A glutamine sits in the last turn of a helix in the target, small ribosomal subunit protein uS15, just ahead of a short polar loop. The binder is an antibody Fv whose heavy and light chains are written HC and LC. Every structure and binding effect described here comes from modeling and has not been tested experimentally.

Target sequence: MSLDTTEKQQLINANQTHGTDTGSVEVQVAMLSERITKLSSHLQENKHDFSSRQGLLKMIGRRKRLLSYVRGKSEQRYNGLITKLGIRG

Starting design: VH: EVQLVQSGAELKKPGESLKISCKASGYSSTYSYFVWVRQMPGEGLEWMGSIDTGNLKTRYSLSFEGRVTFSVDKSTTTAYLQWSSLKVSDSAIYYCARQDLMSIGINIDIPWGQGTLVTVSS VL: DIVMTQSPSSLSASVGDRVTITCRASQSILLGVNWYQQKPGKAPKVLIYASSNLQSGIPSRFSGSGSGSHFTLTISSLQPEDFATYYCQEGLLLINTTFGQGTKVEIK

The two are predicted to dock like this:
Amino acid sequence: MSLDTTEKQQLINANQTHGTDTGSVEVQVAMLSERITKLSSHLQENKHDFSSRQGLLKMIGRRKRLLSYVRGKSEQRYNGLITKLGIRG
Amino acid sequence: EVQLVQSGAELKKPGESLKISCKASGYSSTYSYFVWVRQMPGEGLEWMGSIDTGNLKTRYSLSFEGRVTFSVDKSTTTAYLQWSSLKVSDSAIYYCARQDLMSIGINIDIPWGQGTLVTVSS
Amino acid sequence: DIVMTQSPSSLSASVGDRVTITCRASQSILLGVNWYQQKPGKAPKVLIYASSNLQSGIPSRFSGSGSGSHFTLTISSLQPEDFATYYCQEGLLLINTTFGQGTKVEIK
């Protein structure tokens, strides 16, 4: 993971909720989304990097579960999160 | 929703140049790519390559490297596929698609253009 | 480069039949495959992503399975609108990928 301390803190601040500290679901989704994008770009150049491929699949699965959790709690919260992160097509 | 509209059918002669377009409308993220796919008459789908809409870096299939050029006009969000000298064997339908990396595993609604028929005959 | 080989290349079937299409990769692919449906004169449409995930809006009669180098698309009860050509596509992304040669499903 190549997020620096400033980027990490900015993502935490922008995505915090009062129900959890730095580990809030929104913060985790934001961090995962940046990591997924960076690793996907890496794999375009390194198609035979099997350990990075496995890591990518795990992160995608984890983000999917977290997003499903957020949506189950509140459709409005889910829509706000995906819009803020630019995930909508 | 991203929609892709491709330019109209082309009838060309061998040796002529050609540039076809694929215009995207709707939201565009920093991590988006245009993808080109060829389908020869009666044949399957063939990946030609992709272009990063942000940094404009290209990737070509070995079969198409040196045969075609991809480009993007950032101001109109339009991708182009270009030949400097057409061959009869370039006769095919050419599709564009758009891949957004931020949506991986969440929504695989990958928009495709309607295709552009290119006919090259003597 | 990864070669994706579909089997069969074509098949004839009747409405209500169970149809199985396989896709084999020349080397293991950890990101799985996507499955596309293409009708004449139309752009391809995603049915299944990451080997087994049903795309939103696609009928539940479509399912996918497999891992490593062997993948399967199944249509549990073929419908008239399912007569089309089906493609597997290596990995999750179209950015650097390969398609199988296609499987044409025709009415008997």

Numbering is sequential along each chain and follows no antibody scheme. Binder residues carry HC or LC, and unprefixed residues belong to the target. The starting design, which has no reliable pose on the target, is the initial running best.

## Design 1

With HC Y31F and LC L30M, the predicted interaction is essentially undisturbed. The edits remove a hydroxyl from CDR-H1 and put a more flexible hydrophobic side chain in CDR-L1. The binder still lacks a dependable placement, and neither edit is kept.

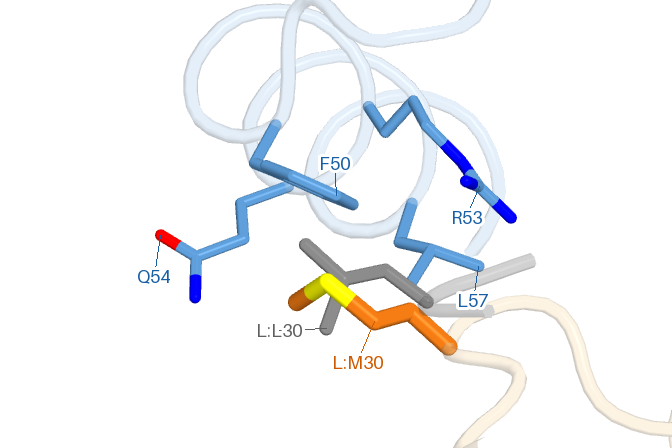
LC L30M near target F50, R53, Q54 and L57, with the old side chain gray, the new one orange and target residues blue. The close-ups each come from a single predicted structure, whose polar contacts are dashed; the text follows the consensus of the predictions, so the two can differ.

## Design 2

For LC L92I and LC T97L, the call is that predicted binding stays about flat. Both lie in CDR-L3, one moving a branch point and the other replacing a small polar side chain with a hydrophobic one. The pose remains unresolved, and the starting design stands.

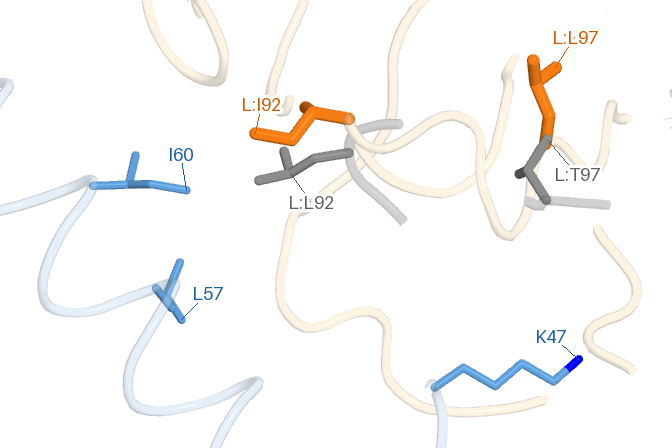
LC L92I and LC T97L with target K47, L57 and I60.

## Design 3

In simulations of the complex, the variant with LC I29L, LC L31F and LC Q55L binds far more favorably than the running best. A credible pose emerges, with LC F31 of CDR-L1 resting against L43, R53 and L56. An aromatic ring plausibly suits this patch of leucines and arginine stem. LC L29 only grazes F50, and LC L55 in CDR-L2 makes no lasting contact. The ring is thus the likeliest contributor, though it is not tested alone. All three edits carry forward.

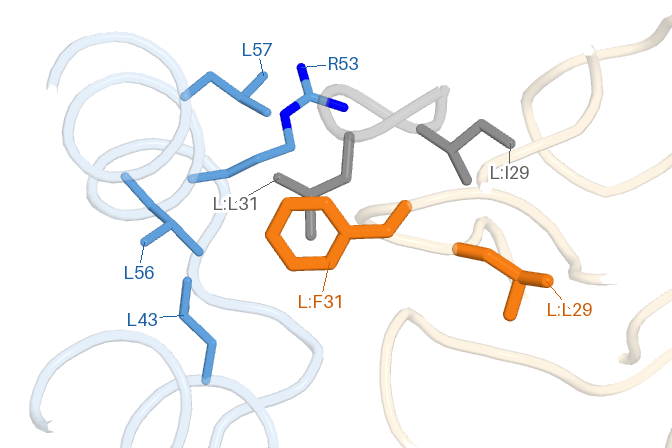
LC L31F and LC I29L with target L43, R53, L56 and L57.

## Design 4

HC D52Y, HC I106E and HC N107D greatly weaken predicted binding. In the running best, HC I106 of CDR-H3 lies against L67 and I87, HC N107 leans on R88, and HC D52 of CDR-H2 has no stable contact. The variant puts adjacent acids near a basic stretch of the target, yet no reliable pose forms to show what they do. The edits are dropped.

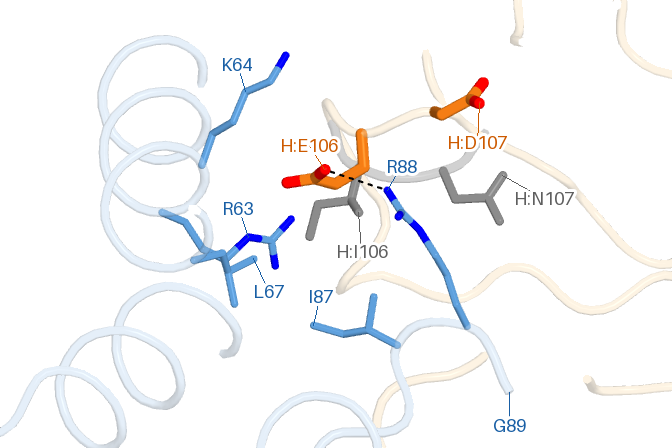
HC I106E and HC N107D with target R63, K64, L67, I87 and R88.

## Design 5

The computed binding verdict on HC M102R, HC I106E, LC F31L and LC N96G is much worse. The pose is lost, and the set is discarded. HC M102 in CDR-H3 had nestled against S33 and L85, its backbone bonded to R63, so an arginine there may be poorly accommodated. The variant also removes the LC F31 ring, the HC I106 hydrocarbon and the LC N96 amide that bonds to the Q44 backbone. Any of these could contribute.

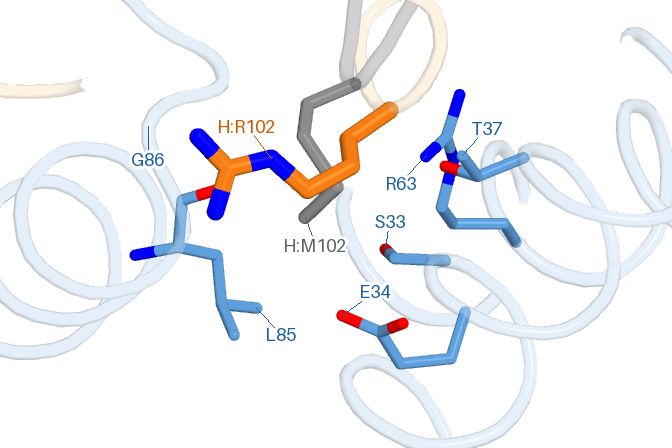
HC M102R with target S33, T37, R63 and L85.

## Design 6

Following HC I106E and LC I95V, the binder is predicted to bind much more weakly. LC I95 in CDR-L3 normally lies against Q44, and valine shortens it by one carbon, while glutamate brings charge to the contact with L67 and I87. Without a trustworthy pose the cause cannot be assigned, and the running best is unchanged.

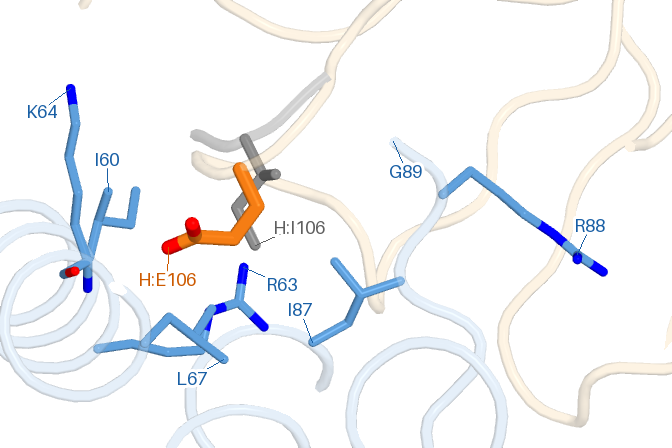
HC I106E with target K64, L67, I87 and R88.

## Design 7

Due to HC Y31W, HC L101T, HC S103T and LC L93F, the modeled interaction is severely undermined. Three of the original residues line one helix: HC Y31 hydrogen-bonds to E34 and covers T37, HC L101 also meets T37, and LC L93 meets S40 and Q44. HC S103 bonds to the R88 backbone. Larger rings and a shorter HC residue 101 may spoil the fit along the helix, but no dependable pose remains to confirm this. None is retained.

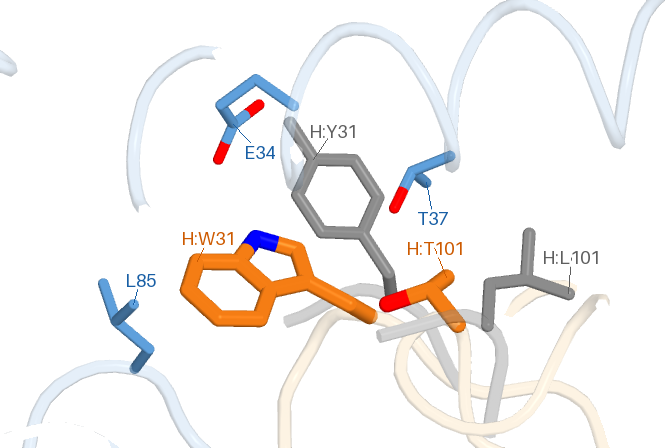
HC Y31W and HC L101T with target E34, T37 and L85, the variant overlaid on the earlier design's pose.

## Design 8

The call for HC T30I, HC D52Y, HC D100N and HC I106E is that predicted binding goes up. HC D100 in CDR-H3 only brushed G86 and R88, whereas HC N100 hydrogen-bonds to the G86 backbone. An amide can donate to a carbonyl, which a carboxylate cannot. HC E106 keeps the contact with L67 and I87, presumably through its methylenes, and HC I30 and HC Y52 have no persistent target contact.

Elsewhere, HC S103 bonds to the I87 backbone, the HC G105 backbone bonds to K64, and LC I2 reaches K47, while some packing on Q44, E45 and I60 is lost. HC E106 and HC Y52 both appeared in unfavorable designs, so their effects may depend on context. No edit earns sole credit, and all four enter the running best.

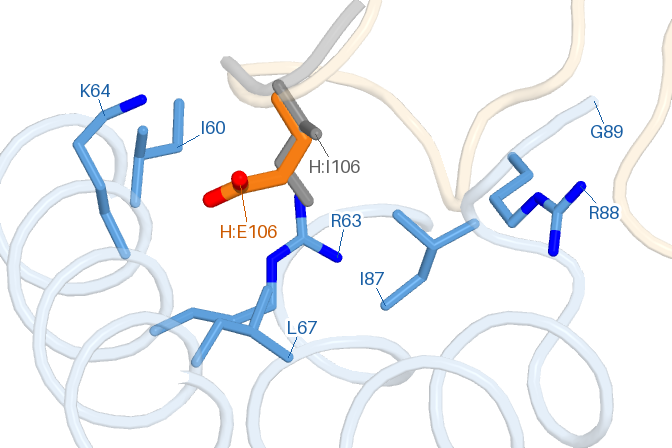
HC I106E with target R63, K64, L67 and I87.

## Design 9

In simulations, the LC L29V and LC L92I variant binds far less favorably than the running best. LC residue 29 has no consistent contact in either form, and the faint contact of LC residue 92 moves from Q44 and L56 to I60. HC Y33 gains a bond to S41, but the LC L93 backbone releases Q44, HC M102 leaves T37, and LC I2 leaves K47. The new β-branched residues may disturb their loops, since their own contacts hardly explain so large a loss. Both are dropped.

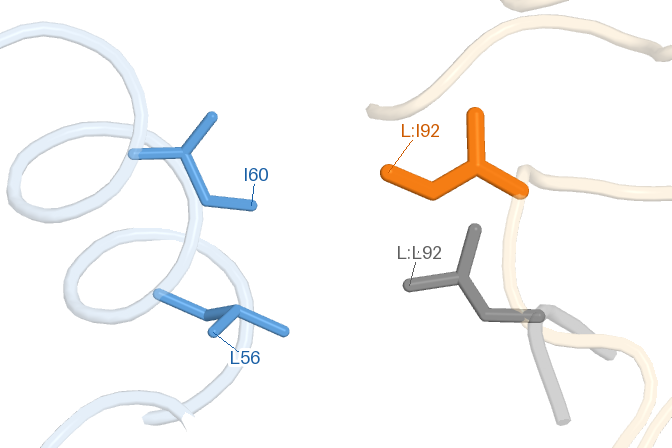
LC L92I with target L56 and I60.

## Design 10

LC I95P, LC N96D and LC T97S weaken predicted binding, and the pose shifts. Proline lacks the backbone NH available to LC I95, and the hydrogen bond to Q44 disappears. LC D96 forms a salt bridge with K47 but gives up the asparagine's bonds to the Q44 backbone and K47. LC S97 loses a glancing touch on Q44. The HC gains some packing along the helix but loses the HC R59 salt bridge to E45. The new ion pair apparently cannot offset these losses, and the edits are not kept.

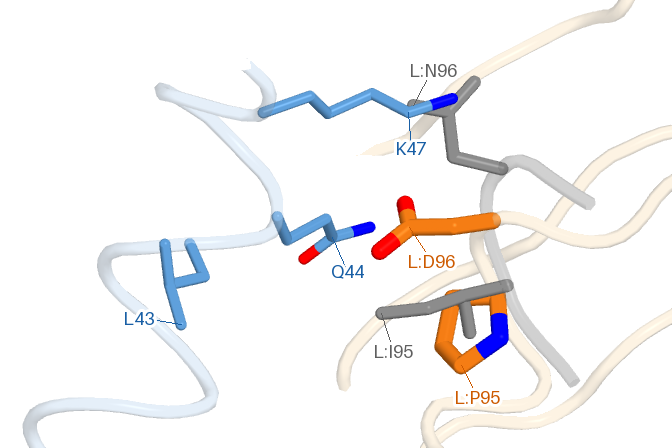
LC N96D and LC I95P with target L43, Q44 and K47, the old binder overlaid on the new pose.

## Design 11

For LC S51A and LC I95V, the predicted binding verdict is improved. LC V95 preserves both the packing and the backbone bond to Q44, and LC residue 51 in CDR-L2 has no regular contact before or after. New hydrogen bonds join the LC L92 backbone to Q44 and HC Y33 to S41, suggesting an indirect improvement in seating. Valine, part of the loss in design 6, is evidently tolerated in this background. Both edits carry forward.

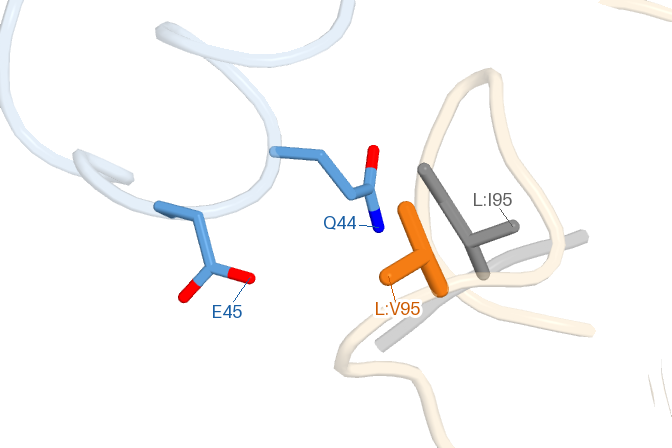
LC I95V with target Q44 and E45.

## Design 12

Following HC M102F, LC G91F, LC L93S and LC N96K, the binder is expected to bind far more weakly. A rigid ring replaces the methionine fitted among S33, T37 and L85, and another replaces a glycine that skims Q44. Serine shortens the side chain covering S40 and Q44, and lysine removes the amide bonded to Q44 and E45. Crowding and lost contacts are both plausible, but the pose is too uncertain to distinguish them. The set is discarded.

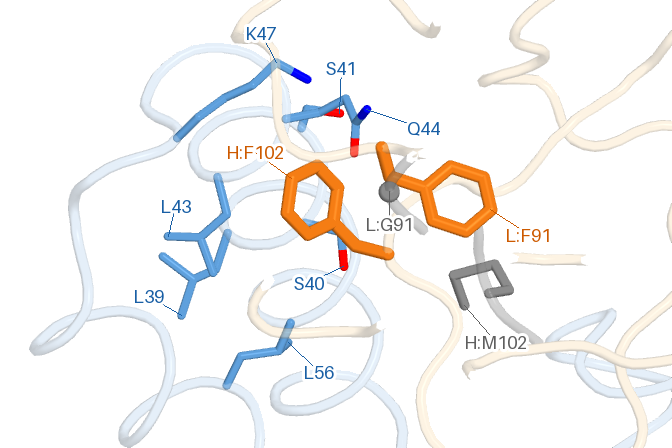
HC M102F and LC G91F with target S40, L43, Q44 and L56, the variant overlaid on the earlier design's pose.

## Design 13

With HC G105D, LC F31M and LC G91S, the predicted interaction is badly undermined, and no convincing pose survives. HC G105 had bonded to K64 through its backbone, and LC G91 lay beside Q44. Side chains at these glycines may restrict loop geometry. Methionine also removes the ring spanning L43, R53, L56 and L57, consistent with the loss when leucine was tried, though neither swap is isolated. The running best stands.

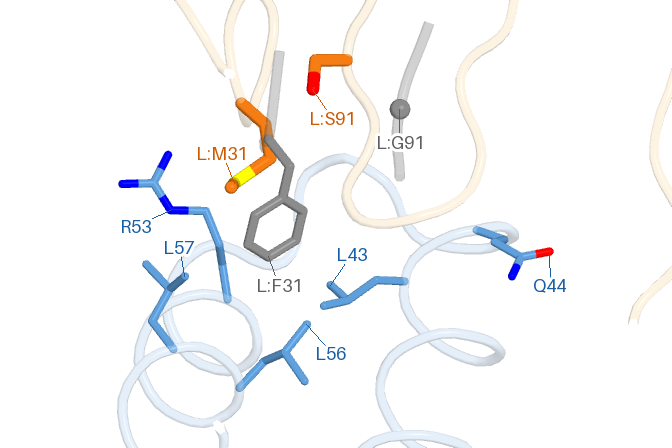
LC F31M and LC G91S with target L43, Q44, R53, L56 and L57.

## Design 14

The call for HC S103F and HC I104T is that computed binding is sharply down. HC S103 lightly contacts R63 and the G86 to R88 tail, where phenylalanine may not fit. HC I104 rests on I36 with its backbone bonded to R63, and threonine offers less hydrophobic surface. The variant has no reliable placement and is set aside.

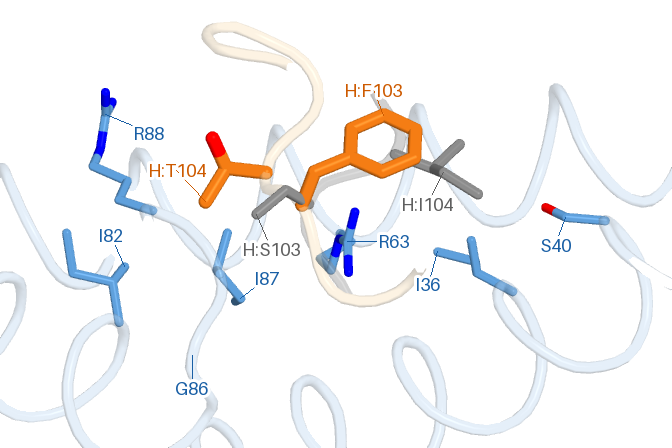
HC I104T and HC S103F with target I36, R63, G86, I87 and R88, the variant overlaid on the earlier design's pose.

## Design 15

In simulations, the variant with HC Y33Q, HC L101H, HC E106W and LC N96K binds much less favorably than the running best. HC H101 takes over the S41 bond from HC Y33 but abandons T37. HC W106 trades I87 for K64 and Y78, bonding to the latter and keeping L67. LC K96 retains its backbone bond to K47 but loses the side-chain bonds to Q44 and E45. HC M102 also leaves L85, and HC G105 releases K64. The tryptophan's new contacts seem insufficient compensation, and nothing is kept.

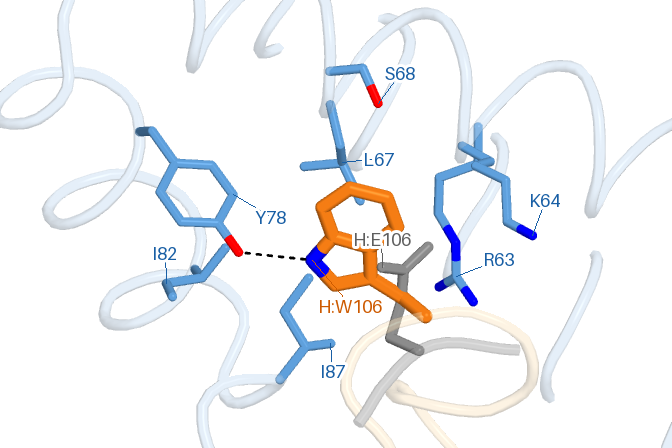
HC E106W with target K64, L67, Y78 and I87.

## Design 16

HC S103E, LC L92N and LC N96R strongly weaken predicted binding and leave the pose undetermined. Glutamate brings bulk and charge beside R63 and the tail, while asparagine changes a residue whose backbone holds Q44. Arginine replaces the compact LC N96 amide and may be repelled by K47. Every replacement of LC N96 accompanies a loss, although always alongside other edits. These are dropped too.

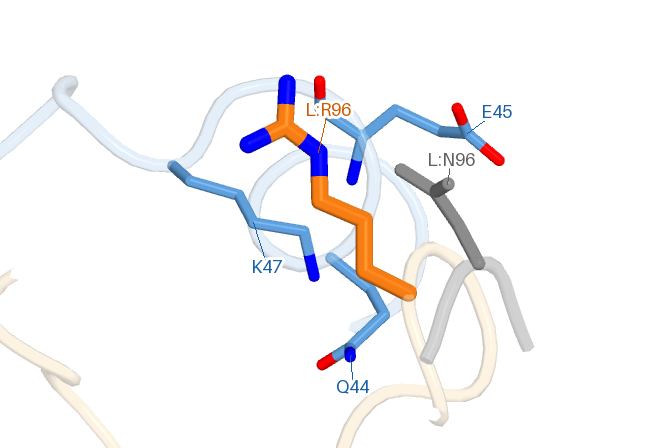
LC N96R with target Q44, E45 and K47, the variant overlaid on the earlier design's pose.

## Design 17

The modeled binding verdict on HC S28I and HC N107D is much worse. HC I28 in CDR-H1 gains only a slight touch on G89. HC D107 forms no salt bridge with R88 and loses even the asparagine's marginal contact. Farther away, HC Y33 releases S41, LC I2 leaves K47, and the LC E90 backbone releases Q44. The local changes explain little, so the effect is probably indirect. Neither edit is adopted.

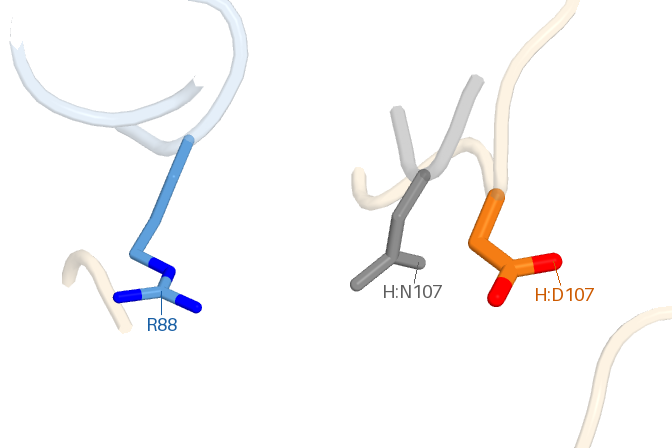
HC N107D with target R88.

## Design 18

Following HC S28I and HC T53L, the binder is predicted to bind more weakly. HC I28 again just reaches G89, and HC residue 53 in CDR-H2 makes no sustained contact either way. The bond from HC Y33 to S41 is lost, as are those from the LC E90 and LC L92 backbones to Q44. The overlap with design 17 casts suspicion on HC S28I without isolating it, and both edits are dropped.

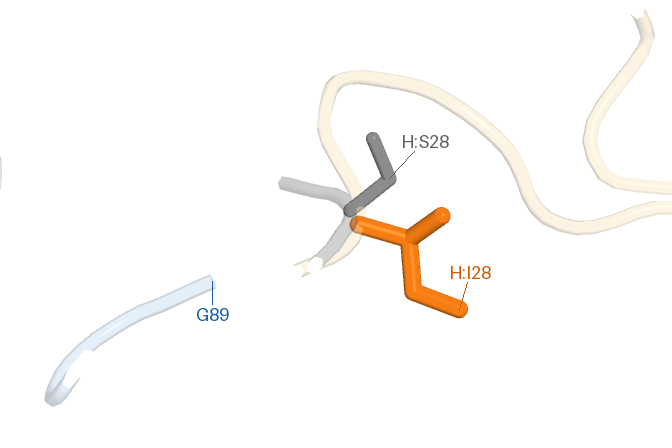
HC S28I with target G89, the old binder overlaid on the new pose.

## Overall best design

Design 11 is the overall best, with a confidently modeled interface and far stronger predicted binding than the start. It carries HC T30I, HC D52Y, HC D100N and HC I106E, together with LC I29L, LC L31F, LC S51A, LC Q55L and LC I95V.

Final design: VH: EVQLVQSGAELKKPGESLKISCKASGYSSIYSYFVWVRQMPGEGLEWMGSIYTGNLKTRYSLSFEGRVTFSVDKSTTTAYLQWSSLKVSDSAIYYCARQNLMSIGENIDIPWGQGTLVTVSS VL: DIVMTQSPSSLSASVGDRVTITCRASQSLLFGVNWYQQKPGKAPKVLIYAASNLLSGIPSRFSGSGSGSHFTLTISSLQPEDFATYYCQEGLLLVNTTFGQGTKVEIK

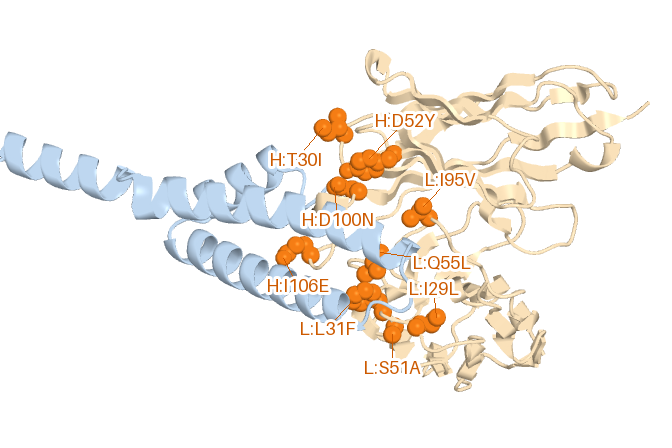
The final complex, with the target pale blue, the binder pale orange and side chains that differ from the start as orange spheres.

## What the target asks of a binder

The predictions favor a CDR-L3 that surrounds Q44 with backbone hydrogen bonds from LC E90, LC L92, LC L93 and LC V95. Glycine at LC 91, aliphatic side chains at LC 93 and LC 95, and asparagine at LC 96 suit this loop. Salt bridges from LC E90 to K47 and HC R59 to E45 flank it. The patch around L43, F50, R53, L56 and L57 takes hydrophobic cover from LC L30 and an aromatic ring at LC 31.

On the HC, the models favor tyrosines at 31 and 33 along E34, T37 and S41, and aliphatic side chains at 101, 102 and 104 against S33, I36, T37 and L85. An amide at HC 100 suits the G86 backbone, while small residues at HC 103 and HC 105 may help the loop backbone reach R63 and K64. HC 106 can cover L67 and I87 with either isoleucine or glutamate, depending on background.

The predictions argue against enlarging the small loop residues, placing proline at LC 95, replacing LC N96, or adding an acid at HC 107 merely because R88 is nearby. These preferences are inferred from combined edits and remain provisional at any single position.